# A minibinder against a Hyphomicrobiales head-tail adaptor protein

The starting design was an 84-residue helical minibinder that sat with its first and third helices against the strands and neighbouring loops of a head-tail adaptor protein from Hyphomicrobiales. All structures and binding outcomes here were computed rather than measured.

Target sequence: MTHRPLGARRRRLVLELPVDEPDGFGGRLRRYVAGPMLWGSLESLGSAAAPRGGRTDRPGLYRVGLRYRSGVTPAMRLADGPRRFAIRAADDPDGRRRDLVCEVEEVIEEASP

Starting binder: PPPLPVAELVEAGMRAQEAKMAAEGNSTDPEELRRTGEFNAREFIREMRREAAGRMSEAIFEQAVRVFKMIVAIHMDDALDALQ

Modelled complex:
């Protein structure tokens, strides 16, 4: 089994962890807490062509390469400055606990009040 | 008193943990580093409980503790790797 080489880990990514706050109406509002900074690579995977003639909002898909560590789950996000990436999957590609490859989708946050 | 947001409690805990580890200096013994970090985290969880009393339900507080522990574990992995 071969694995894809990872790019240089030169980006400062912040792992964000979810918390659910009460919203005052019996429900929950998800917030994210900044956790540790991780050095990582970020590679674009989004390649679907835009529909004809128009712009569409389309989430970018990326692959993030990190040093292996436990505790990174799909409930978390990665932040690269103002950009946020939802983790779709995290996997140890060769099972050797050296690398952690995350498939991520860029999140477009609406302006907050 | 106003409710205590989970995110504020967790972030305060992380800052306190980092400050205490920095104040205690660096050990080159991985086992001592681990023990100190775990002891400090447990002590701060007790402090988190006192801060949360009357301002946060038990279920919500347990979430805060789980998130804090996850962040601490990731930081400890990074610190232990740096000794290599």

On binder helix 1, Val6 and Val10 rested against target Val19 and Val33, respectively, and Val6 and Ala7 made backbone hydrogen bonds to target Glu21. Helix 3 ran from target Pro22 across Leu17 to Pro36, with binder Asp78 and Asp81 forming salt bridges to target Arg69 and Arg67. Each variant was built from, and compared with, the best design at that point, called the parent sequence.

## Helix 1 and the length of helix 3

For binding to the target, Val6Asn/His75Trp was predicted to be harmful. Binder Val6 had touched target Val19 and Glu21, and binder His75 had leaned on target Pro36. The variant could not be placed reliably, so neither the polar swap nor the bulky one could be singled out.

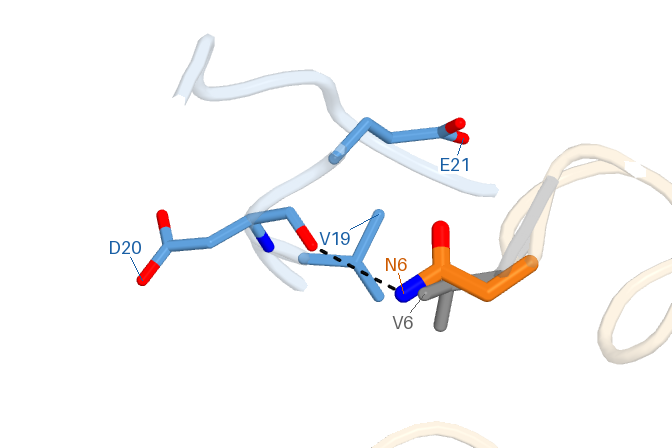
Binder Val6Asn beside target Val19, Asp20 and Glu21, with the old side chain gray, the new one orange and target residues blue. Throughout, dashed lines are the polar contacts of just the one model drawn; a bond that most other predictions lack is treated as absent in the text.

Glu51Leu/Ala79Leu made predicted binding essentially no different. Neither position, on binder helices 2 and 3 respectively, held a lasting target contact before or after, so the leucines presumably had nothing on the target to bury against. The swaps were not kept.

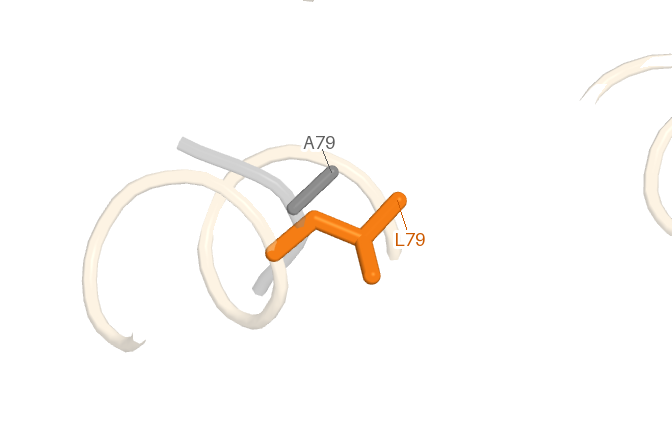
Binder Ala79Leu, with no target residue near enough to draw.

Gln63Lys/Ile74Val was evaluated for its effect on binding, and the prediction was strongly unfavorable. On helix 3, Gln63 had lain against target Val19 and Asp20, hydrogen bonding to the latter's backbone, while binder Ile74 had touched target Pro36. Lysine replaced a neutral amide with a charge and valine shortened a hydrophobic side chain, but no dependable complex emerged to show which mattered.

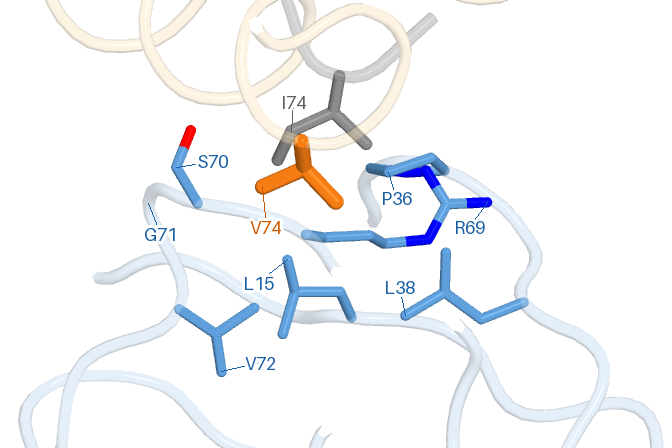
Binder Ile74Val among target Leu15, Pro36, Leu38 and Arg69 through Val72.

For binding to the target, Ile74Phe was predicted to be highly beneficial. Isoleucine had reached only target Pro36, whereas phenylalanine also met Leu15, Gly71, Val72 and Met76 and made a backbone hydrogen bond to target Arg69. Binder Asp78 gained a salt bridge to target Arg67 as well. The ring probably filled a largely hydrophobic recess between strand and loop that isoleucine had left open. This variant became the parent sequence.

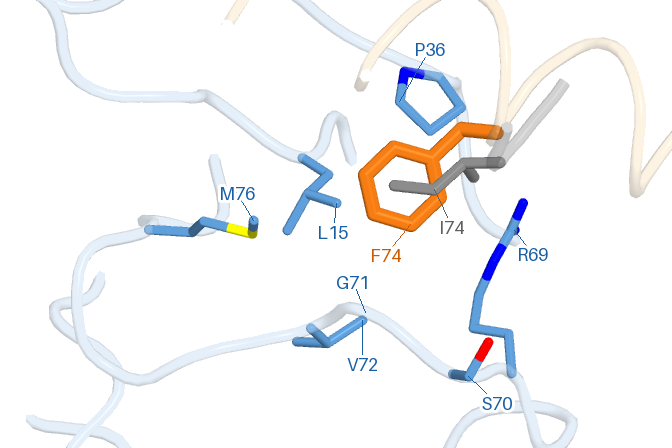
Binder Ile74Phe with target Leu15, Pro36, Arg69 through Val72, and Met76.

His75Trp, this time alone, made modelled binding weaker. Histidine had sat against target Pro36, but tryptophan only grazed it. The larger double ring may have been unable to settle onto the proline in the same way, and the parent sequence kept histidine.

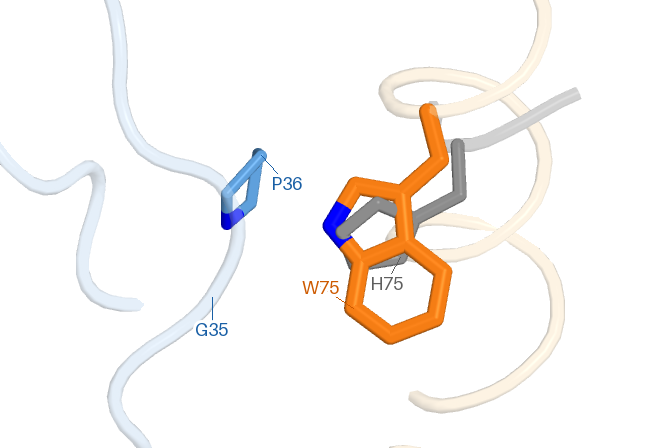
Binder His75Trp next to target Gly35 and Pro36.

Gln63Met was evaluated, and the computed call on binding was strongly unfavorable. Methionine is close to glutamine in size but cannot replace its amide in a hydrogen bond to the backbone of target Asp20. That bond therefore seemed important, although the variant's placement was too uncertain to reveal its new contacts.

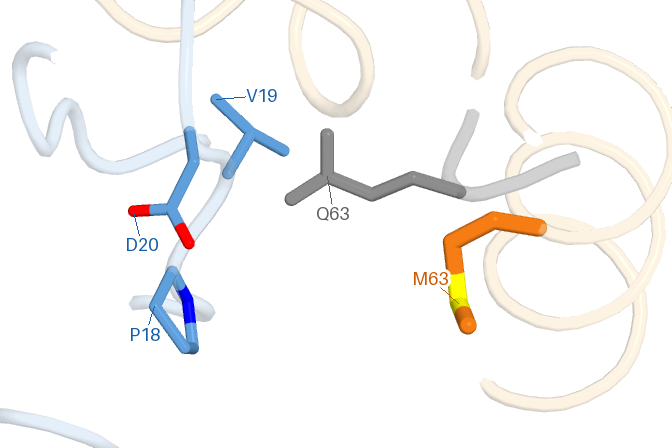
Binder Gln63Met, laid onto the parent sequence's pose, near target Pro18, Val19 and Asp20.

For predicted binding, Met70Ile was about inconsequential. Both hydrophobic side chains touched target Leu17 from helix 3. Elsewhere, helix 1 lost its backbone hydrogen bonds to target Glu21, while binder Ala7, Phe74 and Asp77 picked up contacts with target Val33, Leu38 and Arg69, respectively. Gains and losses may have cancelled, and methionine stayed.

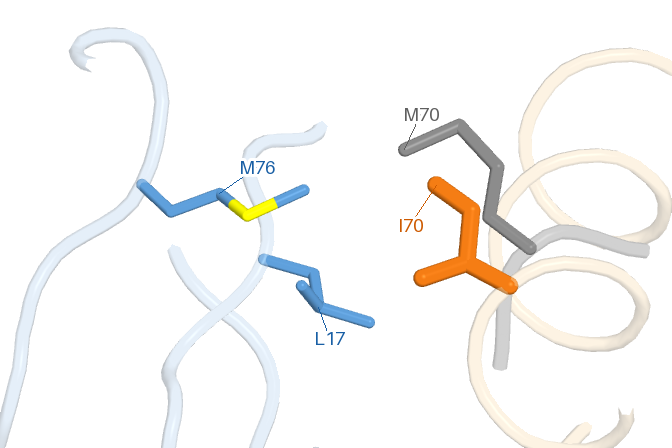
Binder Met70Ile with target Leu17 and Met76.

## Helix 2 and the patch around target Pro36

Phe39Arg made predicted binding stronger. Neither residue at this helix 2 position stayed in touch with the target, and the only new contact was between binder Glu11 and target Val33. Exchanging an aromatic ring for a charged side chain may have acted through the binder's own fold, but the contacts did not explain the gain. The swap joined Ile74Phe in the parent sequence.

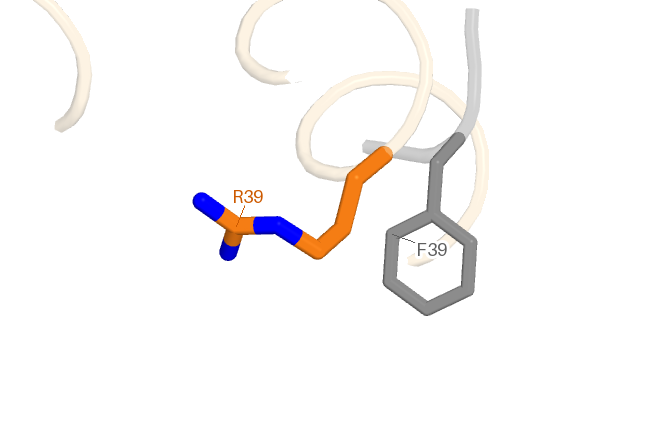
Binder Phe39Arg, with no target residue close enough to appear.

Phe74Tyr was assessed for binding, and the prediction was strongly unfavorable. Tyrosine kept target Leu15 and Pro36 but gave up Leu17, Gly71 and Met76, lying instead against Leu38 and Arg69. A hydrogen bond to the backbone of target Ser70 replaced the one to Arg69. The hydroxyl's need for a polar partner probably drew the ring out of its hydrophobic seat.

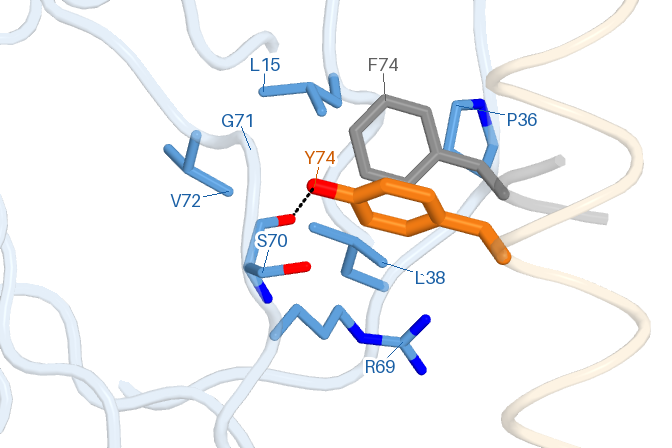
Binder Phe74Tyr among target Leu15, Pro36, Leu38 and Arg69 through Val72.

For binding to the target, Gln63Arg/His75Tyr was predicted to be very harmful. Binder Arg63 lost glutamine's hold on target Val19 and the Asp20 backbone, and brought its positive charge close to target Arg28. Binder Tyr75 still touched target Pro36. The missing bond and likely repulsion pointed toward position 63, though neither swap was tried alone.

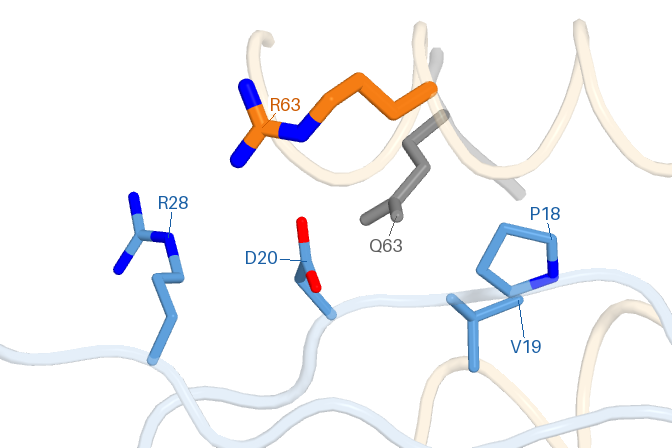
Binder Gln63Arg near target Pro18, Val19, Asp20 and Arg28.

His75Ser made computed binding much weaker. Serine lost histidine's contact with target Pro36 and found no other, and new contacts from binder Phe74 to target Arg69 and Val72 did not compensate. Taken with the tryptophan variant, this suggested that the proline suited a medium-sized ring, with serine too short to reach it.

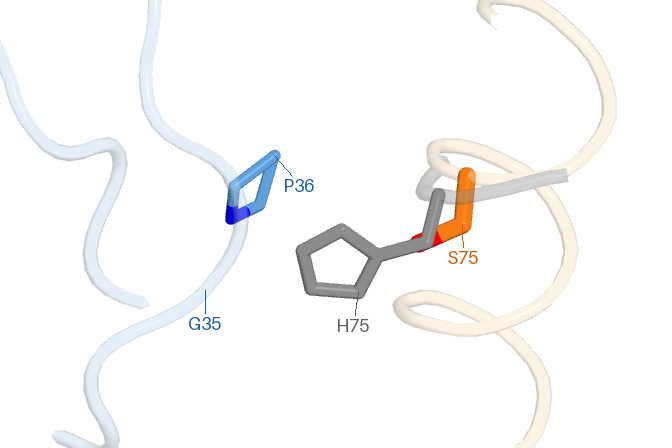
Binder His75Ser beside target Gly35 and Pro36.

## The N-terminal loop and the strand around target Glu21

Pro5Ser was evaluated, and the call on predicted binding was strongly unfavorable. In this binder loop, proline and serine alike only brushed target Glu21. Binder Glu11 lost its contact with target Val33, but the contacts offered little to explain so large a drop. Proline's rigidity may have helped position the start of helix 1.

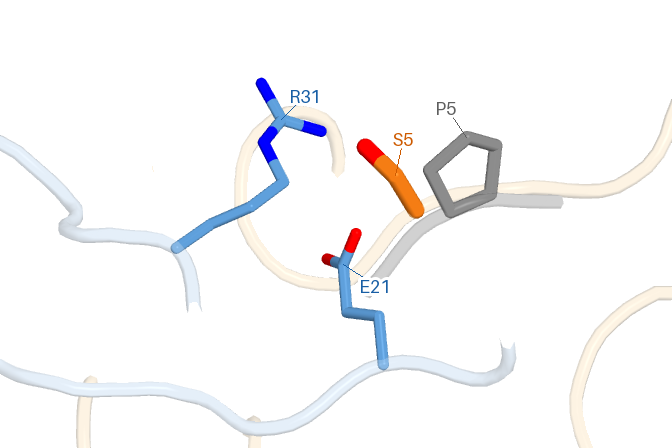
Binder Pro5Ser with target Glu21 and Arg31.

For binding to the target, Val6His/Gln63Val was expected to be very harmful. The binder adopted a different pose, in which His6 had none of valine's contacts with target Val19 and Glu21. Binder Val63 lay against target Leu17, Val19 and Val33, without the hydrogen bond to Asp20. The new hydrophobic contacts apparently could not replace the original hold on this strand, though each swap's share was unresolved.

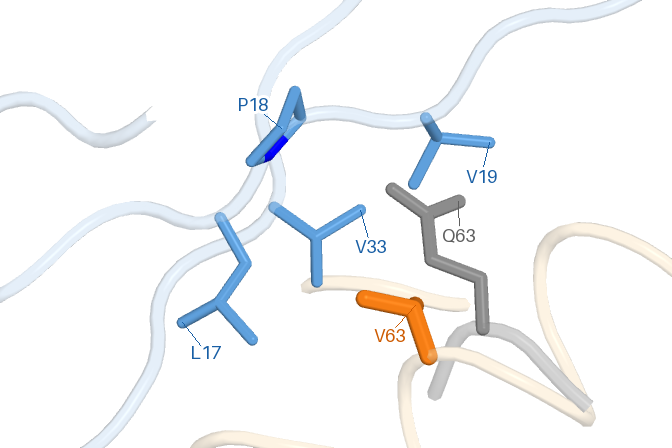
Binder Gln63Val, with the old binder laid onto the new pose, near target Leu17, Pro18, Val19 and Val33.

## The charged edges of the interface

Asp78Trp made modelled binding weaker. Near the end of helix 3, aspartate's salt bridge to target Arg69 gave way to a ring resting against target Leu38, Arg67 and Arg69. Binder Asp81 took up a bridge to that same Arg69, while binder Phe74 lost its backbone hydrogen bond to it. This arginine-rich edge seemed to suit a small acid better than added bulk.

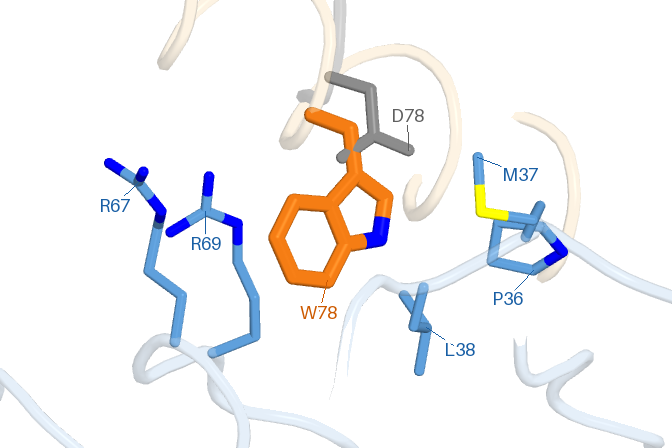
Binder Asp78Trp with target Pro36, Met37, Leu38, Arg67 and Arg69.

Glu11Gln/Asp77Arg was evaluated for binding, and the prediction was unfavorable. On helix 1, glutamine preserved glutamate's contact with target Val33. On helix 3, Asp77 had skimmed target Arg69, whereas arginine found no stable partner, and binder Phe74 again lost its backbone hydrogen bond. A positive charge near the target's arginines was a plausible cause, but the pair did not isolate it.

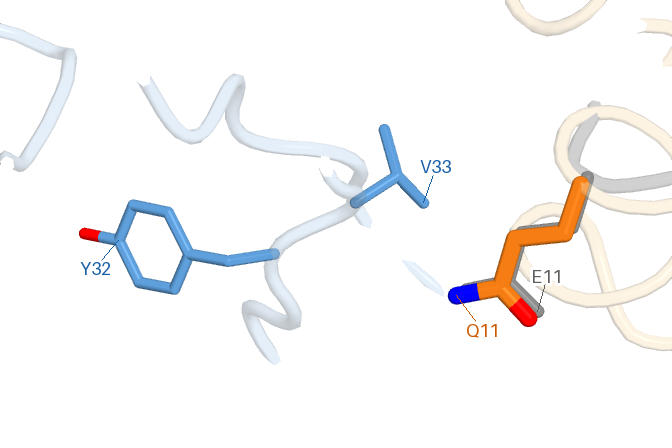
Binder Glu11Gln next to target Tyr32 and Val33.

For binding to the target, Ile60Asp/Phe74Met was predicted to be beneficial. Early in helix 3, position 60 traded a hydrophobic contact with target Pro22 for a salt bridge to target Arg28. Binder Met74 kept target Leu15, Leu17 and Pro36, but lost Gly71, Met76 and the backbone hydrogen bond to Arg69. The new charge pair may have outweighed those losses, or flexible methionine may have fitted well in its own right. Neither swap was tried alone, and both were carried forward.

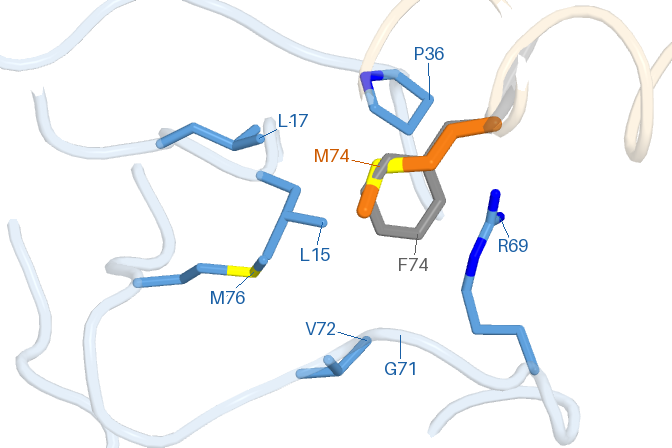
Binder Phe74Met among target Leu15, Leu17, Pro36, Arg69, Gly71, Val72 and Met76.

## The whole interface

The best design overall carried Phe39Arg/Ile60Asp/Ile74Met relative to the start. Its predicted binding ranked far better than the starting design's, and its interface was modelled with confidence.

Final binder: PPPLPVAELVEAGMRAQEAKMAAEGNSTDPEELRRTGERNAREFIREMRREAAGRMSEADFEQAVRVFKMIVAMHMDDALDALQ

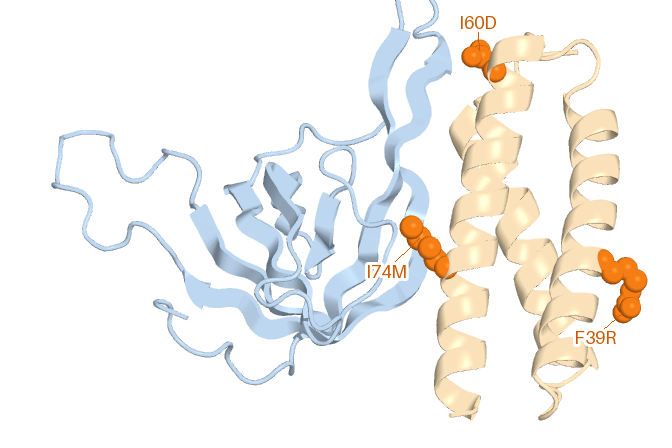
The final complex, with the target pale blue, the binder pale orange and side chains that differ from the start as orange spheres.

The predictions favored a hydrophobic centre with polar contacts on either side. Binder Val67, Met70 and Ile71 covered target Leu17, with isoleucine tolerated at position 70, while binder Val6 and Val10 met target Val19 and Val33. Binder position 74 did best with a nonpolar side chain long enough to reach target Leu15: phenylalanine, or methionine when accompanied by Asp60. The models also preferred binder Gln63 for its hydrogen bond to the target's Asp20 backbone, and binder His75 against target Pro36. At the edges, the favored design set acids at positions 60 and 78 opposite target Arg28 and Arg69. Binder Pro5 and Arg39 were preferred despite little or no direct contact.

The predictions argued against tyrosine at binder position 74, serine or tryptophan at 75, and giving up the amide at 63, the acid at 78 or the proline at 5. More tentatively, since the evidence came from paired swaps, they also disfavored replacing binder Val6 with a polar residue and placing positive charges near the target's arginines.